The target is the Pathogenicity locus protein from Trichococcus.

Target sequence: MNDLQKIPGVGPKMAADLQFLGINRIEDLRDKDPMELYERLCRMTGHRQDPCVLYVFRCAVYYATEKNPEPDKLKWWNWKTEAEPVLSCQKKGDDGNPKKG

Starting binder sequence: GNLIDVNDPEFQEFVNFFRERMPEFAEMMIDLARRGEDPRITAREFMELFNFIIRNELDEDSPEYFRIRRHFRRFMRWFARRFGISERLLQ

A model of the two together, with the target as the first chain:
Amino acid sequence: MNDLQKIPGVGPKMAADLQFLGINRIEDLRDKDPMELYERLCRMTGHRQDPCVLYVFRCAVYYATEKNPEPDKLKWWNWKTEAEPVLSCQKKGDDGNPKKG
Amino acid sequence: GNLIDVNDPEFQEFVNFFRERMPEFAEMMIDLARRGEDPRITAREFMELFNFIIRNELDEDSPEYFRIRRHFRRFMRWFARRFGISERLLQ
């Protein structure tokens, strides 16, 4: 079994896609931009991927980065809107997005 | 929130079916039931998430794929009737 499949929402197909993107271990996700990964996958396959793939990628980067993950943030479907840093009011632009608690 | 009473026996019957076959989706059903506000938006969320999960978990040619899609369609019909939305939105 591929270690990547420990990531929420990542089965054999998604693990293969991540490996195609250069992600071979969970820790390889720590410095990655989920949107860049999504866009690159779309280019490599020649067609748009399901938006849920982006949500899984957002959750995956969180999973790989967070030492003490919040249970609700390990539910990839909660990443439809990009999460802000825990306390930031306005930092990057897409503020307040993943609020579903 | 609280669009669907998660303790509704009919809703729980649907959840139990999916819990045995697609536990991740069953968890989503409960989450969306609790946080939903607009039935039309929630219906689209059910469809988006279900379609993604089933395509990634089951072979489209299997009898099980067809059985699960049929039960999902029954759930969406129940939802549409309960909350007064057009079944055309489920297409």

All structures and effects on binding described here are computed predictions, and none was measured experimentally.

## Candidate 1

The first candidate makes the changes R34L, R35F, E48Y and F52M. In the parent sequence, Arg35 hydrogen-bonds to the target's Asn78, Glu48 forms a salt bridge with its Lys80, and Phe52 nestles among its Asp50, Cys52, Val53, Val56 and Trp76. Arg34 has no lasting contact.

Predicted binding is sharply reduced, and the parent stays. The binder finds no reliable placement. Losing two polar links and an aromatic anchor may be too much, though their effects cannot be separated.

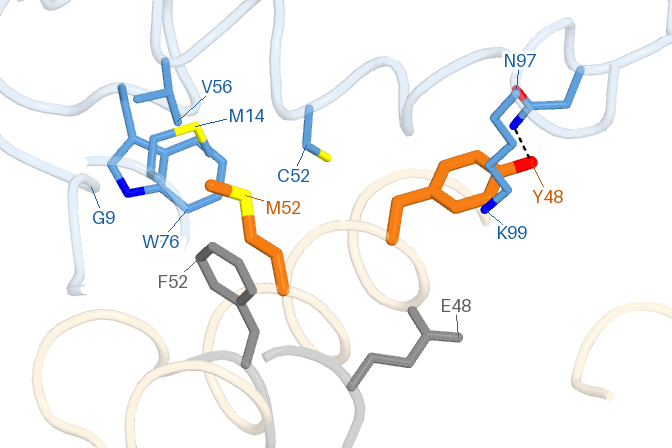
F52M and E48Y near the target's Cys52, Val56 and Trp76, with old side chains in gray, new ones in orange and target residues in blue. The close-ups each come from a single predicted structure, whose polar contacts are dashed; the text follows the consensus of the predictions, so the two can differ.

## Candidate 2

Next come E24M, D31A, F52Y and R55H. On the binder's second helix, Glu24 touches the target's Trp76 and Trp77 and hydrogen-bonds to the former, while Asp31 bonds with target Lys75 and Trp77. Phe52 occupies its largely nonpolar patch, and Arg55 has no consistent partner.

These changes are predicted to be very harmful and are dropped. No convincing complex forms. Both carboxylates are gone, and tyrosine may force a hydroxyl into greasy surroundings.

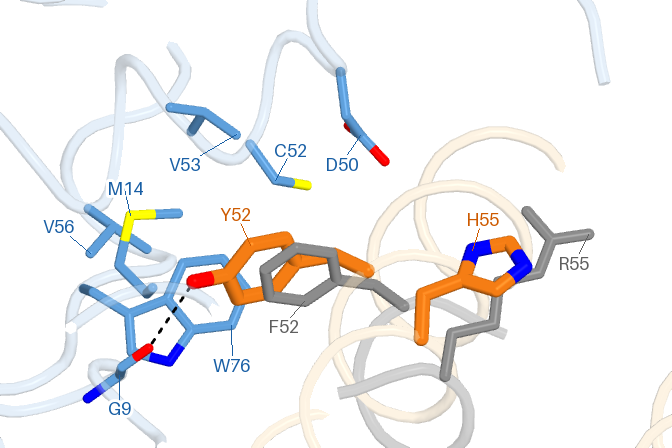
F52Y and R55H beside target Asp50, Cys52, Val53 and Trp76.

## Candidate 3

This candidate combines E24K, M28W, D31N and I53L. Besides replacing the same two acidic residues, it alters Met28, which rests against target Trp76 and Trp77, and Ile53, which meets Trp76.

The modelled interaction gets much weaker, so the parent is kept. The binding geometry becomes uncertain. Asparagine cannot form the salt bridge to target Lys75, and a bulky Trp28 may crowd the target's tryptophans.

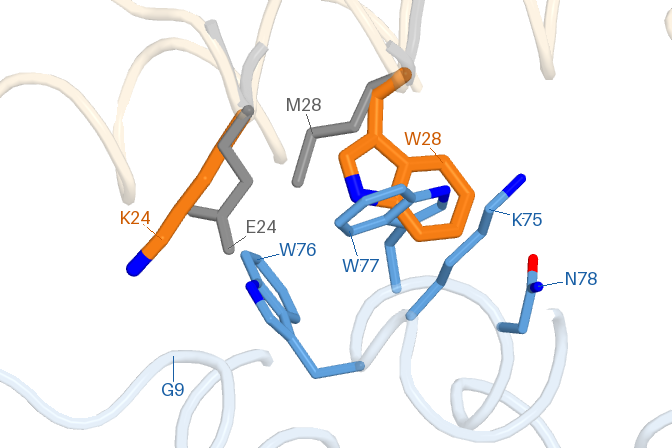
M28W and E24K laid onto the parent's pose, near target Lys75, Trp76 and Trp77.

## Candidate 4

L32F lies in the second helix and D59E in a loop. Neither original residue is in regular contact with the target.

The pair is predicted to boost binding and enters the parent sequence. Phe32 reaches target Trp77, while Glu59 stays out of contact. The binder's Glu24 leaves Trp77 and gains a hydrogen bond to the backbone of target Gly9. The added aromatic contact is the likeliest explanation.

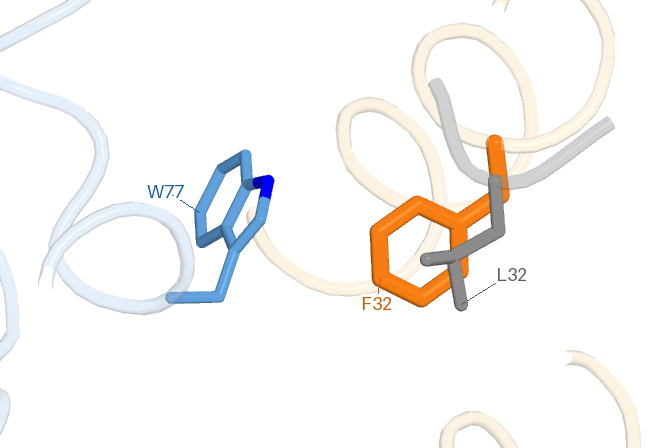
L32F beside target Trp77.

## Candidate 5

F52K and R55T both fall on the third helix. In the current parent, Phe52 also reaches target Met14, and Arg55 forms a salt bridge with target Asp50.

This candidate scores far below the parent in predicted binding and is set aside. It has no dependable docking position. A charged lysine probably suits the nonpolar patch poorly, and threonine cannot keep the salt bridge.

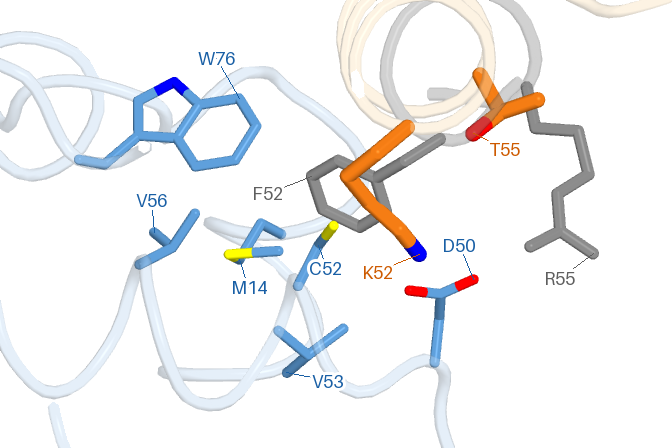
F52K and R55T near target Met14, Asp50, Val53 and Trp76.

## Candidate 6

N56D and E57N shift a negative charge by one position in the third helix. Asn56 only grazes target Lys13, and Glu57 has no stable contact.

Predicted binding is improved, and both changes carry forward. Asp56 hydrogen-bonds to the backbone of target Gly11, Lys13 and Met14 and fits against Gly11 and Met14. Asn57 brushes target Gly11 and Pro12, and the binder's Glu24 settles against Trp76. The target begins a helix at Pro12, and exposed backbone NH groups at a helix start are natural partners for a carboxylate, so Asp56 probably caps it.

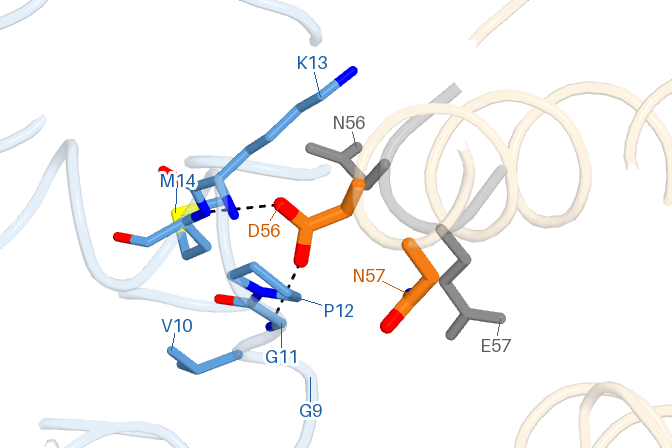
N56D and E57N beside the target stretch from Gly9 to Met14.

## Candidate 7

Here the changes are I53M and F66R. Ile53 leans on target Trp76, whereas Phe66, in the fourth helix, does not engage the target.

They are predicted to be harmless but bring no clear gain, and the parent stays. Met53 keeps the Trp76 contact, Arg66 makes none, and the binder's Glu24 loses its close fit with Trp76. Methionine seems an adequate nonpolar substitute.

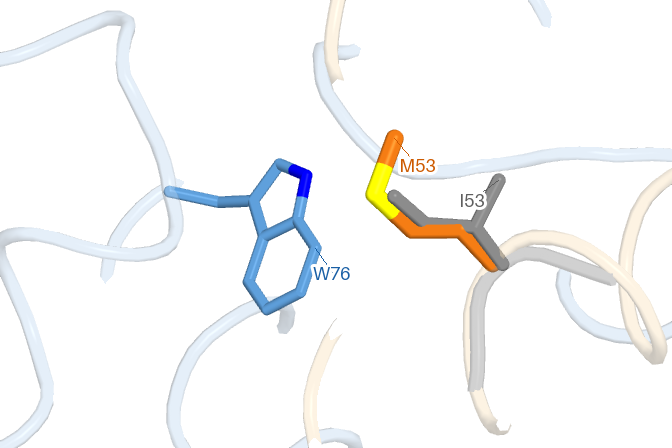
I53M next to target Trp76.

## Candidate 8

E24V and D31L put hydrophobic residues in place of two acids. Glu24 hydrogen-bonds to the target's Gly9 backbone and Trp76, and Asp31 bonds with its Lys75 and Trp77.

The changes are predicted to diminish binding greatly and are discarded. No trustworthy pose remains, presumably because neither side chain can make those polar bonds. These positions have only been changed together, so either or both could be essential.

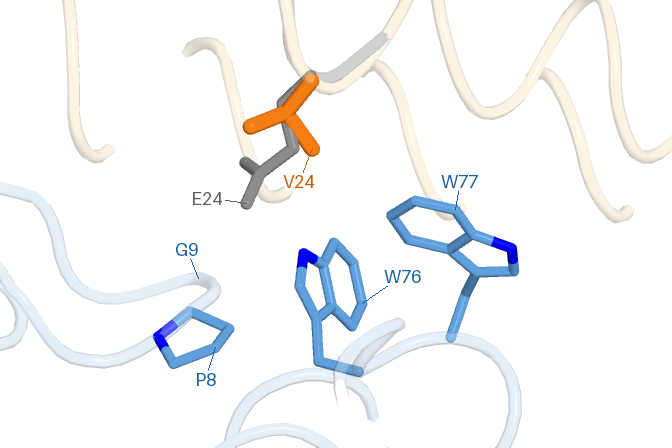
E24V laid onto the parent's pose, near target Pro8, Gly9, Trp76 and Trp77.

## Candidate 9

This candidate carries M28E, R35K, E45D and E48N. Met28 lies against target Trp77, Arg35 bonds to Asn78, Glu45 pairs with Lys80, and Glu48 skims Cys52 and Lys80.

Predicted binding is greatly reduced, leaving the parent in place. Yet Glu28 keeps the Trp77 contact and adds a hydrogen bond to Trp76, Lys35 and Asp45 retain their partners, and Asn48 still skims Cys52. The binder's Glu24 and Asp56 lose packing against target Trp76 and Met14, respectively. These contacts hardly explain so large a drop, although burying a charge at position 28 could be costly.

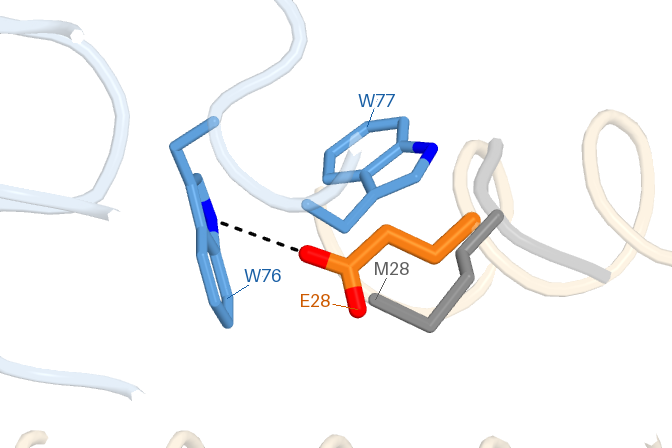
M28E beside target Trp76 and Trp77.

## Candidate 10

The changes are N2P, E48M, L49G and I53M. Asn2 has no target partner, and Glu48 only skims target Cys52 and Lys80. Leu49 contacts target Trp76 and Trp77, and Ile53 contacts Trp76.

The modelled interaction gets stronger, and all four join the parent sequence. Met48 lies against target Pro51 and Cys52, and Met53 now spans both tryptophans. Gly49 makes only glancing contacts, Pro2 makes none, and the binder's Glu24 eases away from Trp76. Since I53M gave no gain in candidate 7, removing the leucine may give methionine room to reach Trp77. The nonpolar contact of Met48 may also contribute.

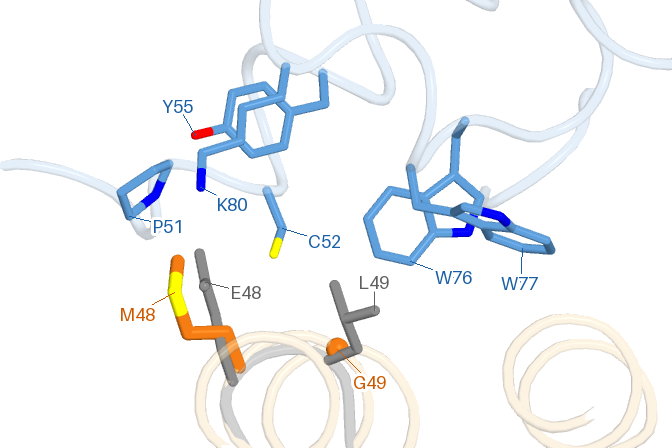
E48M and L49G near target Pro51, Cys52, Trp76 and Trp77.

## Candidate 11

M53R and D56N alter the methionine that spans target Trp76 and Trp77 and the aspartate that grips the target backbone around Lys13.

Together they are predicted to be harmful, and neither is kept. Arg53 just brushes target Gly9 and Trp76, and Asn56 just brushes Lys13. The binder's Glu24 and Met28 gain contact with Trp76, but its Glu45 loses the salt bridge to Lys80. Weaker tryptophan packing at position 53 and loss of the helix cap could each be responsible.

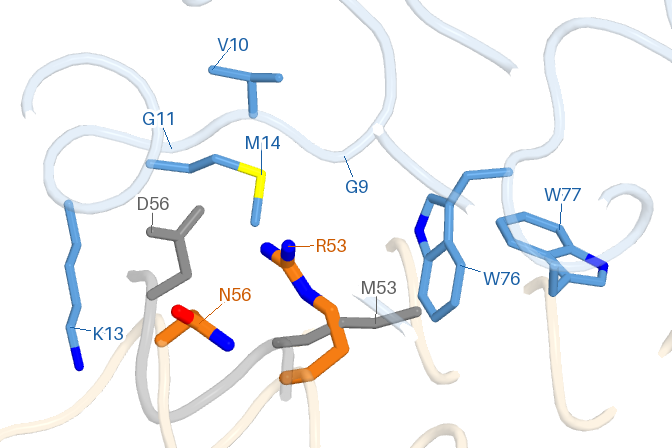
D56N and M53R near target Gly11, Lys13, Met14, Trp76 and Trp77.

## Candidate 12

F32Q and M53F replace two binder residues that touch target Trp77, with Met53 also touching Trp76.

In predicted binding, this candidate scores below the parent, which is retained. Gln32 makes only slight contact with Trp77, and Phe53 reaches Trp76 alone. The binder's Arg55 also loses its salt bridge to target Asp50. Leaving Trp77 less covered is a plausible cause.

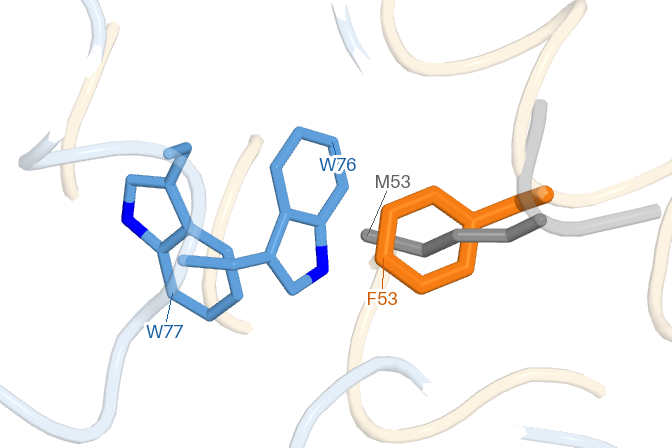
M53F beside target Trp76 and Trp77.

## Candidate 13

This set comprises F32L, R35E, E45D and D56N. The original residues engage the target's Trp77, Asn78, Lys80 and helix-start backbone, respectively.

The set is predicted to diminish binding and is not adopted. Leu32 and Glu35 fall out of contact, while Asp45 keeps the salt bridge. Asn56 bonds to the backbone of target Gly9 in place of the former network. Three anchoring points are weakened at once, so none can be singled out.

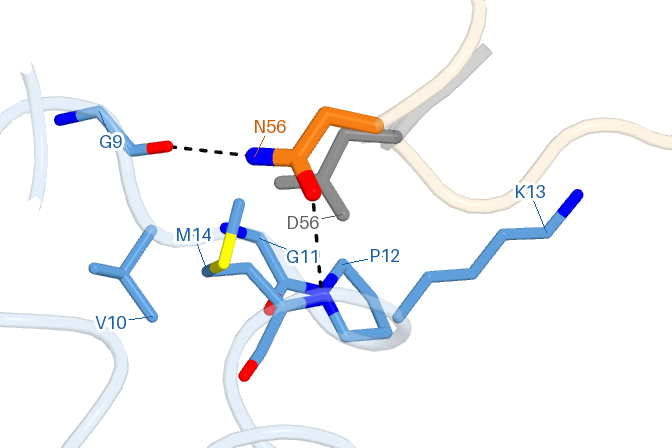
D56N beside target residues Gly9 to Met14.

## Candidate 14

F46L and I54L exchange hydrophobic residues in the third helix, neither of which has a persistent target contact.

Predicted binding is essentially unchanged, and the parent stays. The leucines make no lasting contact either, consistent with conservative swaps outside the interface.

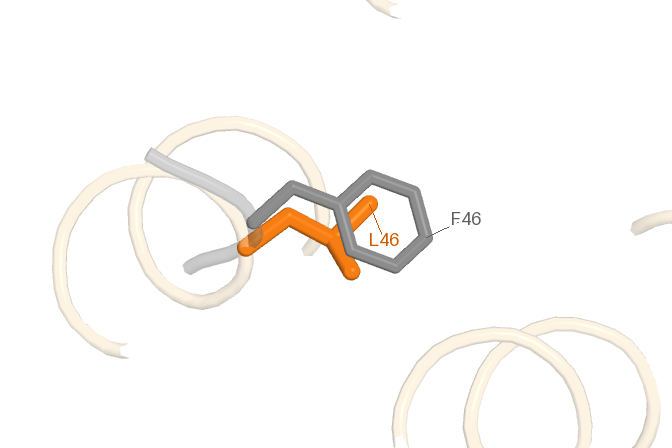
F46L, with no target residue close enough to be drawn.

## Candidate 15

R35E, I41E, E45D and D56N are tried together. Arg35 bonds to target Asn78, Glu45 to Lys80, and Asp56 to the backbone of Gly11, Lys13 and Met14. Ile41 has no partner.

The modelled interaction gets weaker, so the changes are dropped. Glu41 and Asp45 both pair with target Lys80, but Glu35 loses Asn78. Asn56 touches Gly11 and bonds to the backbone of Gly9 and Met14. The extra salt bridge apparently cannot offset the losses, and a neutral amide may cap the helix less well than a carboxylate.

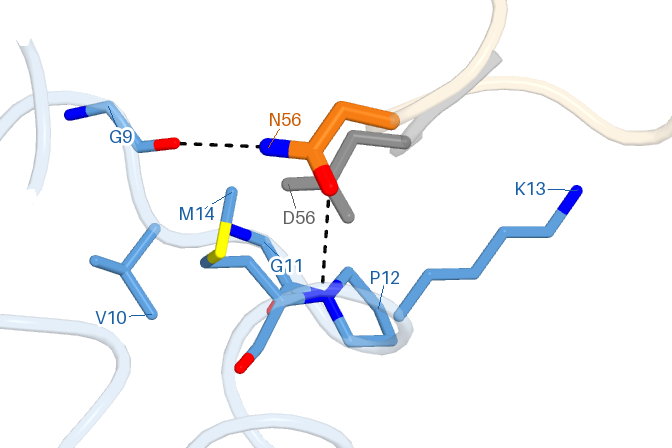
D56N near target Gly9, Gly11, Lys13 and Met14.

## Candidate 16

E45Y and N57F introduce aromatic rings. Glu45 holds the salt bridge to target Lys80, and Asn57 lightly touches target Gly11 and Pro12.

The candidate scores about level with the parent in predicted binding and does not replace it. Tyr45 lies along Lys80 and Phe57 against Gly11, while the binder's Met48 and Asp56 add contacts with target Tyr55 and Lys13, respectively. The extra packing may simply balance the lost salt bridge.

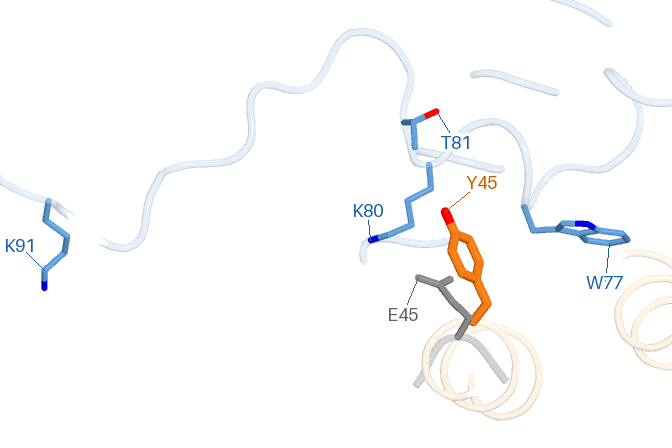
E45Y near target Trp77 and Lys80.

## Candidate 17

G49L restores the starting leucine, alongside R55D. Gly49 sits loosely by target Cys52 and Trp76, and Arg55 pairs with target Asp50.

Predicted binding is reduced, and the parent is kept. Leu49 regains both target tryptophans, but the binder's Met53 loses Trp77, suggesting that the two compete for space. Asp55 only grazes target Lys13, and swapping attraction to Asp50 for possible repulsion could also account for the decline.

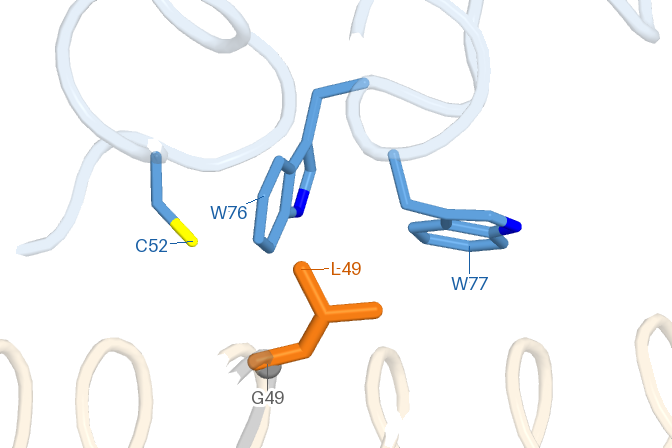
G49L beside target Cys52, Trp76 and Trp77.

## Candidate 18

F46L is paired with the loop change L58Y. Neither original residue has a sustained contact with the target.

The combination is predicted to be helpful and is adopted. Neither new side chain engages the target, though the binder's Glu24 gains contact with target Pro8. F46L gave no gain in candidate 14, which hints at an indirect effect of Tyr58, but the contacts do not settle the cause.

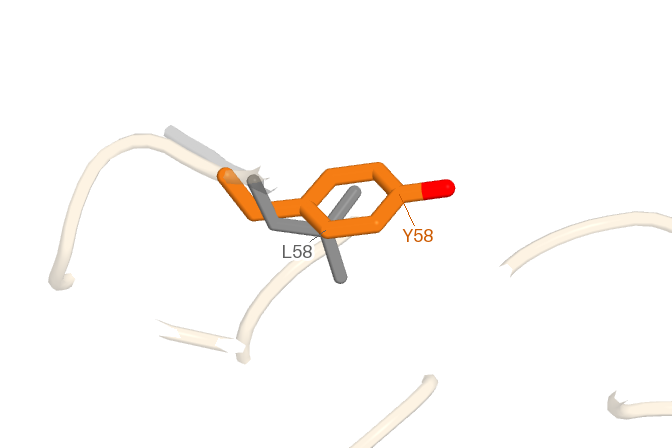
L58Y, with no target residue near enough to be shown.

## The resulting design

Candidate 18 is the best overall, with a confidently modelled interface and predicted binding far above the start. It carries N2P, L32F, F46L, E48M, L49G, I53M, N56D, E57N, L58Y and D59E.

Final sequence: GPLIDVNDPEFQEFVNFFRERMPEFAEMMIDFARRGEDPRITARELMMGFNFMIRDNYEEDSPEYFRIRRHFRRFMRWFARRFGISERLLQ

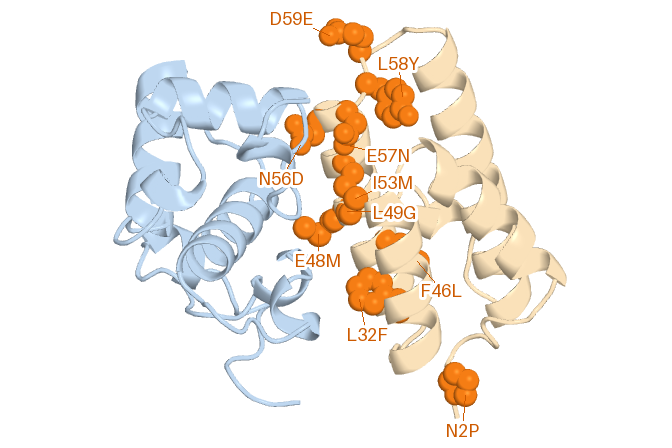
The final complex, with the target in pale blue, the binder in pale orange and side chains that differ from the start as orange spheres.

## What the predictions favor

The predictions favor nonpolar cover for the target's Trp76 and Trp77, supplied by the binder's Met28, Phe32 and Met53, with a small residue at position 49 apparently leaving room for Met53. They also favor phenylalanine at binder position 52, in the patch around target Met14, Cys52, Val53 and Val56. Every candidate replacing it loses a reliable pose, though always alongside other changes.

Around that core, the preferred binder has well-placed carboxylates: Asp56 at the start of the target's Pro12 helix, Asp31 at Lys75 and Trp77, and Glu24 at the Gly9 backbone. Arg35 supplies a hydrogen bond to target Asn78, while binder positions 45 and 57 appear more tolerant.

The results argue against removing the acids at binder positions 24 and 31 together, neutralizing Asp56, putting charges at positions 28, 52 or 53, or making positions 35 or 55 acidic. Because every candidate combines changes, these preferences for individual positions remain inferences.